The target is a HicB-like antitoxin domain-containing protein from a toxin-antitoxin system, with the sequence: MNMVKHFKMVIEKHSDGYIAYPIGIVGAVVGQGESYEKALSDVKSALNCYVEIFRQDILEHISPVEVFIAETGVTV

The starting binder is an antibody Fv: VH: QVQLVQSGAEVKKPGASVKVSCKAFGYTSDKYLIHWVRQAPGQGLEWVGWILIKYGFINYAQKFQGRVTMTRDTSISTAYMELSRLRSDDTAVYYCARELVGDYSEVIWGQGTMVTVSS VL: DIQMTQSPSSVSASVGDRVTIACRASESISNDLNWYQQRPGKAPQLLIYAASSLRSGVPSRFSGSGSGTDFTLTINSLQPEDFATYYCQQRYNASVTFGGGTKLEIK

Backbone model:
């Protein structure tokens, strides 16, 4: 197995820690930790489990070409 | 040695719920699936679903969707299967079985839990 | 759900015989096919995983073959302790279905 699949990730800092999750994967694959690096490591571990369980088909249904994060204001 | 120990036999009335437990001994990894498989008297094996202990991923057989809930308590290495709105044809031995993520050569079975549903 | 058709439903054979049990999937499952043995009153035990890989401690008289939709379990030189029910099991895409089972009876 020499193939590496890349996933686009979001890492969020919250007051009580960090969460990380991939974009485009159906299901709740979420990692957490007390730092950016620990949350990323945890979500990588969760993804490895997911790939091992769902073997051949996980990567056919996923990943947008690009992802953008934007901020916009709305009067409330 | 790795061992799965299940809760004891249950007798229930139709319409009730049952919750069966499966405790793992002798293993410290939390990256494993607990499958639930049942076998009605004189019948074959029927998969109910699995739960991944570390991350809580769940997959239920379609037949049981809406009636089964699988949970776990990682602090005591225990998985649970709850089946609601019981019918007489839910009478079966319910097994738990452990499968390691990434190593499918080792599957360990619990001793089974008899659930009897009768009026 | 992927349906697993197992045949025959029962077979009678003598000690020393070769027995072949077939299992067919309703769609391709690659090699994600296991074989289990269940003795009366006992939990099932894994014999073969990934269609053809023998679990450690299982006698070499057991073998599995096939991929895709058609799979076989072969028992060479049948022994008295092989009297049991055998199930195939698919686990493709993390779902699981068992075949209907084959009861092996010793003549």
């Amino acid at each position: 197995m020499n193939m590496v699949k890349h996933f686009k990730m979001v890492i969020e800092k919250h007051s009580d820690g960090y969460i990380a999750y991939p974009i485009g994967i159906v299901g709740a694959v979420v990692g957490q930790g007390e730092s950016y690096e620990k949350a990323l490591s945890d979500v990588k571990s969760a993804l490895n489990c997911y790939v091992e369980i769902f073997r051949q088909d996980i990567l056919e249904h996923i990943s947008p070409v690009e992802v953008f994060i934007a901020e916009t204001g709305v009067t409330v | 040695q790795v061992q799965l120990v299940q809760s004891g036999a249950e007798v229930k009335k139709p319409g009730a719920s049952v919750k069966v437990s499966c405790k793992a001994f002798g293993y410290t990894s939390d990256k494993y699936l607990i499958h639930w498989v049942r076998q009605a008297p004189g019948q074959g094996l029927e998969w109910v679903g699995w739960i991944l202990i570390k991350y809580g991923f769940i997959n239920y057989a379609q037949k049981f969707q809406g009636r089964v809930t699988m949970t776990r308590d990682t602090s005591i290495s225990t998985a649970y299967m709850e089946l609601s709105r019981l019918r007489s044809d839910d009478t079966a031995v319910y097994y738990c079985a452990r499968e390691l993520v990434g190593d499918y050569s080792e599957v360990i079975w619990g001793q089974g839990t008899m659930v009897t549903v009768s009026s | 759900d992927i349906q697993m058709t197992q045949s025959p439903s029962s077979v009678s054979a003598s000690v020393g015989d070769r027995v072949t049990i077939a299992c067919r999937a309703s769609e391709s499952i690659s090699n994600d096919l296991n074989w289990y043995q269940q003795r009366p009153g006992k939990a099932p035990q894994l014999l073969i995983y990934a269609a053809s890989s023998l679990r450690s401690g299982v006698p070499s008289r057991f073998s599995g073959s096939g991929s895709g939709t058609d799979f076989t379990l072969t028992i060479n030189s049948l022994q008295p302790e092989d009297f049991a029910t055998y199930y195939c099991q698919q686990r493709y895409n993390a779902s699981v279905t068992f075949g209907g089972g084959t009861k092996l009876e010793i003549k």

The site is largely helical. Target residues Asp42, Ser45 and Ala46 lead into a hydrophobic patch of Cys49, Tyr50, Ile53 and Phe54, joined by Val29 from a loop. Glu52, Arg55, Gln56 and Asp57 form a polar border. VH covers most of this surface, while VL lies near Arg55 and Asp57.

Binder residues carry the prefix VH or VL and are numbered sequentially along each chain; residues without a prefix belong to the target. All structures, and all verdicts on whether an edit strengthens, weakens or maintains binding, come from computation rather than experiment.

## Variant 1: VL R91N

VL R91N, in CDR-L3, makes predicted binding stronger than in the starting design. The original arginine sits close to the target's Arg55, whereas the asparagine engages that residue in a backbone hydrogen bond. Relief of repulsion between positive charges is a likely reason for the gain.

Elsewhere, VH Phe57 now reaches Ile53, VH Asn59 meets Phe54, and VL Ala94 exchanges its contact with Ile53 for a backbone hydrogen bond to Asp57. This variant becomes the current lead.

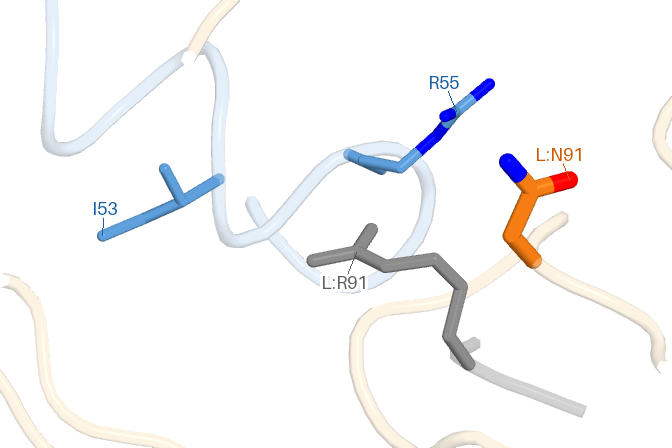
VL R91N beside Ile53 and Arg55, with the old side chain in gray, the new one in orange and target residues in blue. In every panel, a dashed line is a polar contact in that particular model; a bond that most other predictions lack is treated as absent in the text.

## Variant 2: VH Y55F

With VH Y55F, in CDR-H2, predicted binding is much weaker. In the current lead, the tyrosine lies against Ser45, Ala46 and Cys49 and hydrogen-bonds to Ser45. The variant cannot be placed reliably on the target, so its contacts are unknown. Since phenylalanine lacks only the hydroxyl, that group appears important, and the tyrosine stays.

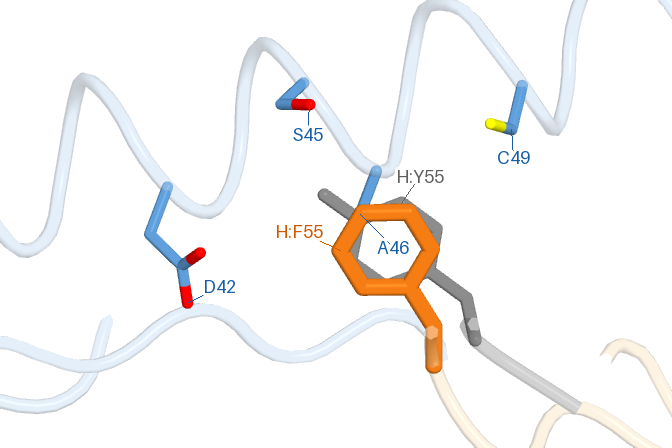
VH Y55F with target residues Asp42, Ser45, Ala46 and Cys49.

## Variant 3: VH Y104E

The CDR-H3 edit VH Y104E weakens predicted binding and is not kept. Tyrosine both rests against Arg55 and hydrogen-bonds to it, but glutamate hardly reaches it. The backbone bond between VL Asn91 and Arg55 also disappears, along with some packing on Ile53 and Phe54, although VL Tyr92 gains contact with Asp57. An opposite charge seems a poor substitute for a ring that can lie along the arginine.

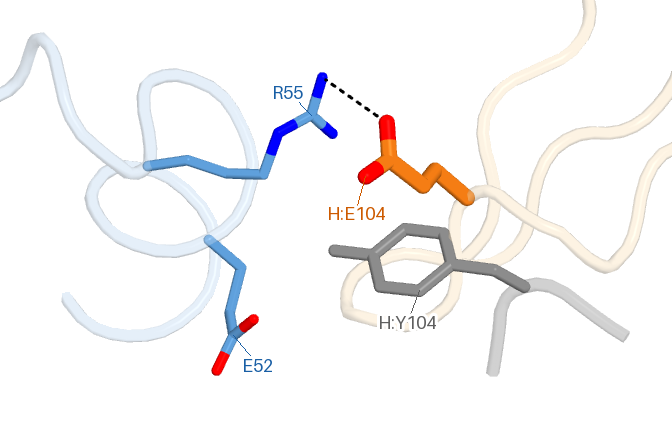
VH Y104E with target residues Glu52 and Arg55.

## Variant 4: VH L33D

Predicted binding falls sharply with VH L33D, in CDR-H1. The leucine contacts Ile53, and no dependable arrangement of the complex emerges with aspartate. Burying a charge against a hydrophobic side chain would probably cost hydration with little in return. The current lead is unchanged.

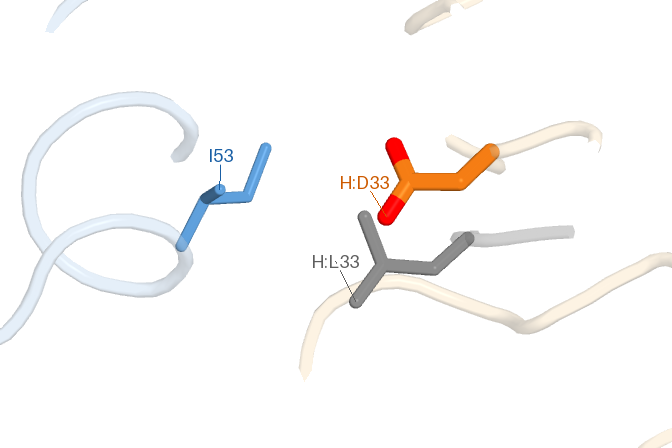
VH L33D next to the target's Ile53.

## Variant 5: VH F57P

VH F57P, in CDR-H2, gives much weaker predicted binding and is set aside. The phenylalanine spans Val29, Ala46, Tyr50 and Ile53, linking the target's loop and helix. How the proline variant would sit is uncertain. It presumably loses much of this packing, and proline's constrained backbone may also distort the CDR.

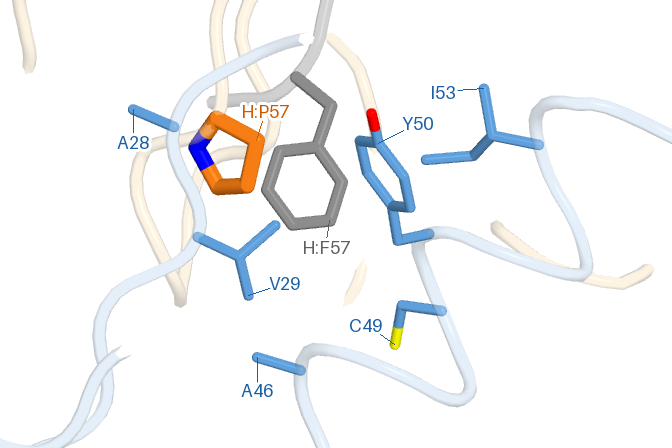
VH F57P among target residues including Val29, Ala46, Tyr50 and Ile53.

## Variant 6: VH Y55Q

After VH Y55Q, predicted binding is far weaker than in the current lead. No trustworthy structure shows what replaces the tyrosine's contacts with Ser45, Ala46 and Cys49. Glutamine offers hydrogen bonding without a ring, and phenylalanine offers a ring without hydrogen bonding, so the two results suggest that this position needs both. Tyrosine is retained.

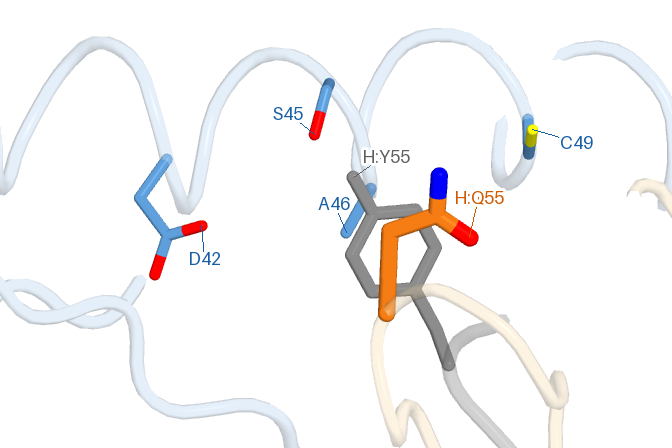
VH Y55Q with target residues Asp42, Ser45, Ala46 and Cys49.

## Variant 7: VL V96R

VL V96R, in CDR-L3, strengthens predicted binding. Neither valine nor arginine makes a persistent contact with the target, so direct contacts do not explain the result. Elsewhere, VH Leu52 and VH Val101 gain packing against Cys49, and VL Tyr92 forms a hydrogen bond with Gln56 through their backbones. The arginine may act indirectly, by adjusting how the loops sit. It joins VL R91N in the current lead.

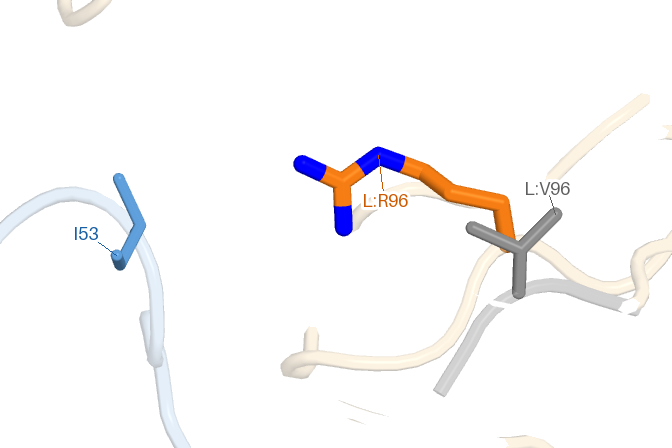
VL V96R shown with the target's Ile53.

## Variant 8: VH L33I + VH L52M

Predicted binding is stronger with VH L33I + VH L52M, in CDR-H1 and CDR-H2 respectively. The partners stay the same: VH Ile33 touches Ile53, and VH Met52 touches Cys49 and Ile53, as the leucines do. The differently branched isoleucine and the flexible methionine may fit this hydrophobic surface more closely, but neither edit is tested alone. Both are carried into the current lead.

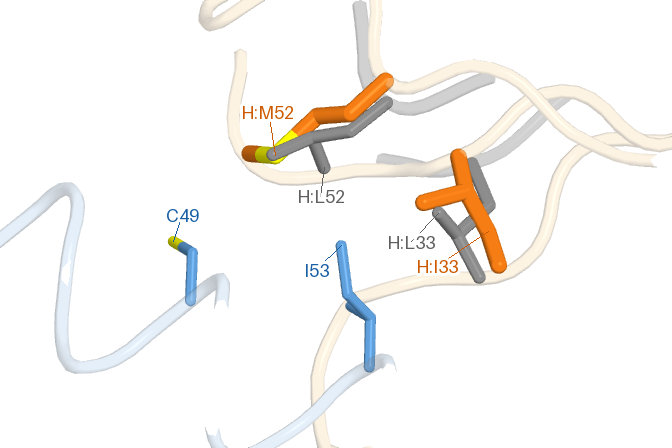
VH L33I + VH L52M with target residues Cys49 and Ile53.

## Variant 9: VH F57L

VH F57L causes a large drop in predicted binding and is rejected. Leucine keeps contact with Tyr50 and Ile53 and picks up Gly27, but gives up Val29 and Ala46. Nearby, VH Tyr55 loses its hydrogen bonds to Asp42 and Ser45 and its packing against Ser45. Hydrophobicity alone seems insufficient here, and the phenyl ring may also help seat the neighbouring tyrosine.

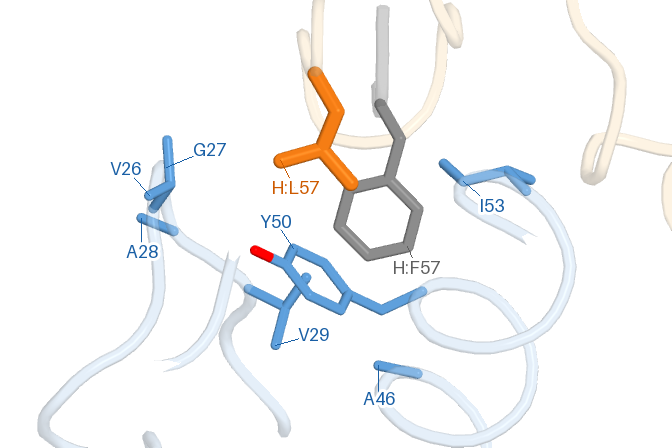
VH F57L among target residues including Gly27, Val29, Ala46, Tyr50 and Ile53.

## Variant 10: VH Y104L + VL N91S

The pair VH Y104L + VL N91S leaves predicted binding much weaker. In the current lead, VH Tyr104 hydrogen-bonds to Glu52 and Arg55 and lies against the latter, which leucine only grazes. Serine preserves the asparagine's backbone bond to Arg55. VL Tyr92 shifts its backbone bond from Gln56 to Arg55, VH Tyr55 loses its bond to Asp42, and VH Val101 leaves Cys49. Removal of the tyrosine is a plausible cause, though the two edits cannot be separated. Neither is kept.

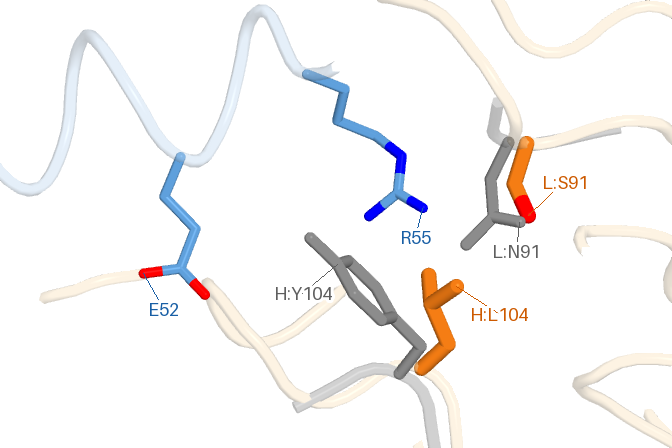
VH Y104L + VL N91S with target residues Glu52 and Arg55.

## Variant 11: VH F57Y

With VH F57Y, predicted binding is weaker. The ring still meets Val29, Tyr50 and Ile53 and now touches Cys49, while packing on Ala46 gives way to a hydrogen bond with its backbone. VH Tyr55, however, loses its bond to Asp42. The added hydroxyl may shift the loop at a cost that the new bond does not repay. Phenylalanine remains in the current lead.

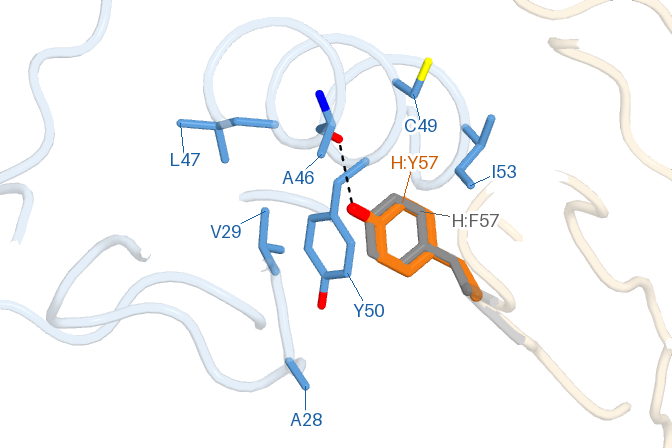
VH F57Y among target residues including Val29, Ala46, Cys49, Tyr50 and Ile53.

## Variant 12: VH Y55I

VH Y55I weakens predicted binding greatly and is discarded. Isoleucine lies against Ala46, Cys49 and Tyr50, but cannot reproduce the tyrosine's hydrogen bonds to Asp42 and Ser45. VH Phe57 trades Ala46 for Gly27, Ala28 and Phe54, and VH Asn59 loses Phe54. The rearranged packing apparently cannot make up for the missing polar anchor.

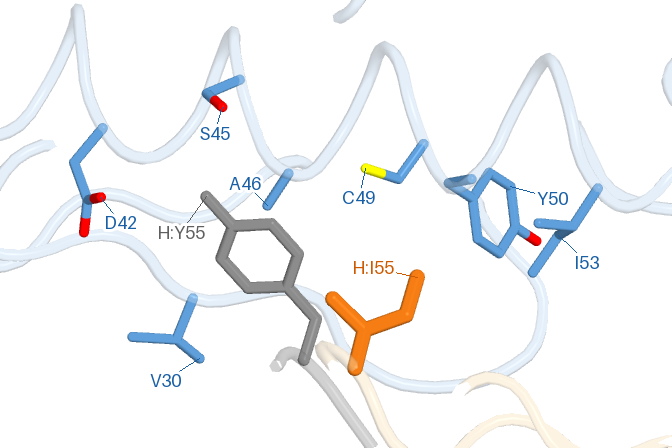
VH Y55I among target residues including Asp42, Ser45, Ala46, Cys49 and Tyr50.

## Variant 13: VH Y55F + VL A94M

Predicted binding is far weaker for VH Y55F + VL A94M, and the current lead stands. The variant's position on the target is too uncertain to describe. The first edit removes the hydroxyl that bonds to Asp42 and Ser45. The second enlarges a CDR-L3 alanine that fits against Phe54 and Asp57 and makes a backbone bond to Asp57. VH Y55F is very damaging alone in an earlier lead, so this result says little about methionine.

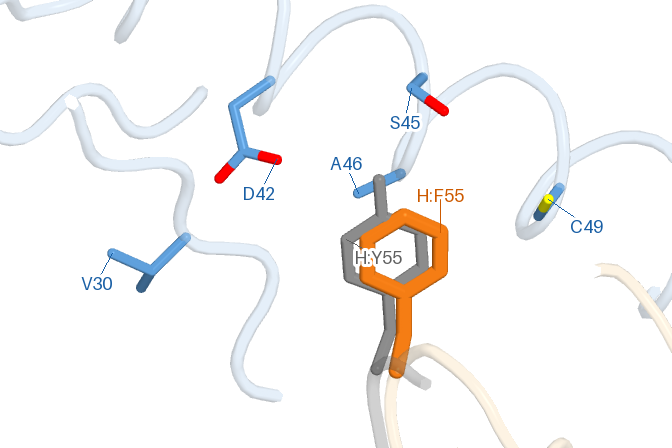
VH Y55F with target residues including Asp42, Ser45, Ala46 and Cys49.

## Variant 14: VH Y104E + VL N93Y

VH Y104E + VL N93Y gives weaker predicted binding, and neither edit is adopted. Glutamate again makes only marginal contact with Arg55, forfeiting the tyrosine's bonds to Glu52 and Arg55. In CDR-L3, the new tyrosine keeps the asparagine's contact with Asp57 and adds Gln56, while VH Asn59 loses Phe54. The outcome resembles that of VH Y104E alone, leaving the effect of VL N93Y unresolved.

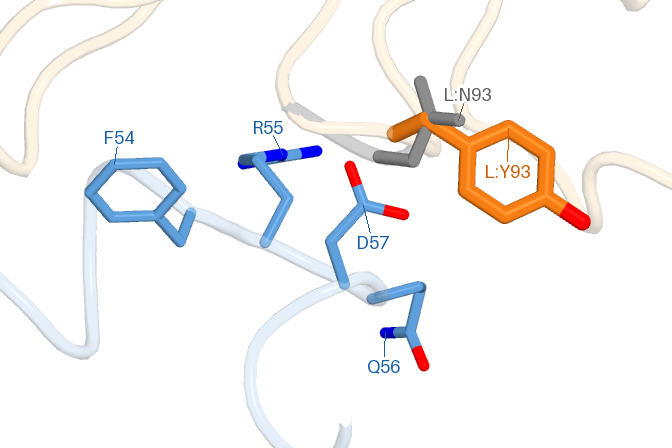
VL N93Y with target residues Phe54, Arg55, Gln56 and Asp57.

## Variant 15: VH F57W

VH F57W lowers predicted binding and is not retained. Tryptophan keeps Val29, Tyr50 and Ile53, exchanges Ala46 for Cys49, and hydrogen-bonds to the backbone of Ala28. Meanwhile, VH Tyr55 loses its bonds to Asp42 and Ser45 and its packing on Ser45. As with leucine and tyrosine here, the cost may lie in disturbing that neighbour.

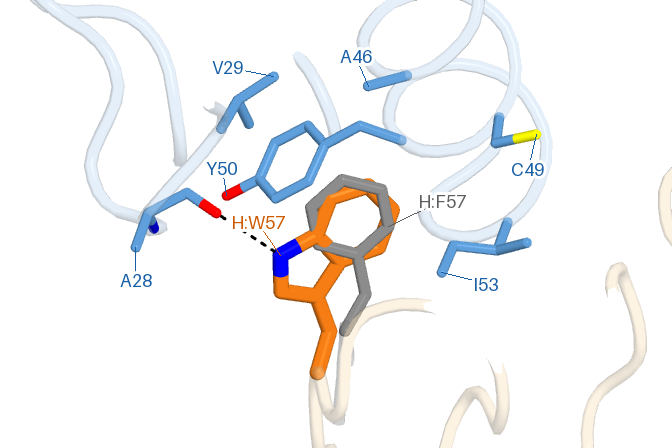
VH F57W among target residues including Ala28, Val29, Cys49, Tyr50 and Ile53.

## The final design and its interface

The best design overall is variant 8, which carries VH L33I + VH L52M + VL R91N + VL V96R: VH: QVQLVQSGAEVKKPGASVKVSCKAFGYTSDKYIIHWVRQAPGQGLEWVGWIMIKYGFINYAQKFQGRVTMTRDTSISTAYMELSRLRSDDTAVYYCARELVGDYSEVIWGQGTMVTVSS VL: DIQMTQSPSSVSASVGDRVTIACRASESISNDLNWYQQRPGKAPQLLIYAASSLRSGVPSRFSGSGSGTDFTLTINSLQPEDFATYYCQQNYNASRTFGGGTKLEIK

Its predicted binding is much stronger than that of the starting design, and its interface is modelled with moderate confidence.

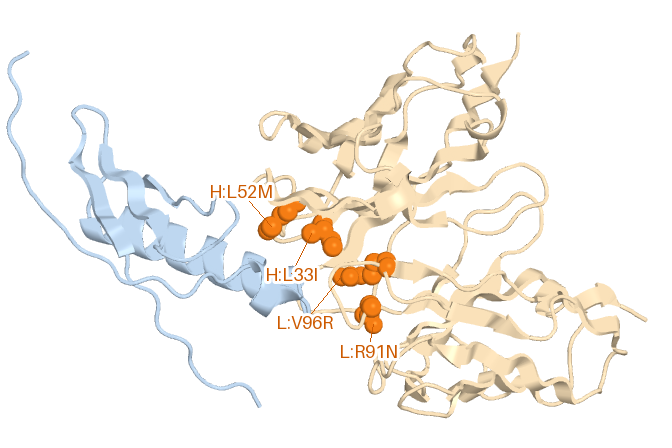
The final complex, with the target in pale blue, the binder in pale orange and side chains that differ from the start as orange spheres.

The predictions favor a hydrophobic centre around Cys49, Ile53 and Phe54, supplied by VH Ile33, VH Trp50, VH Met52 and VH Val101. Beside it, they favor tyrosine at VH 55, with its ring on the helix and its hydroxyl reaching Asp42 and Ser45. At VH 57 they favor phenylalanine: larger aromatics do worse despite new hydrogen bonds, and leucine and proline do far worse.

Around Arg55, the preferred arrangement is tyrosine at VH 104 and a neutral asparagine at VL 91, alongside the salt bridge from VL Asp32. CDR-L3 adds backbone bonds to Gln56 and Asp57, and arginine at VL 96 seems to help indirectly. The predictions argue against aspartate at VH 33, arginine at VL 91, and edits that sacrifice the combined packing and hydrogen bonding of VH Tyr55 or VH Tyr104.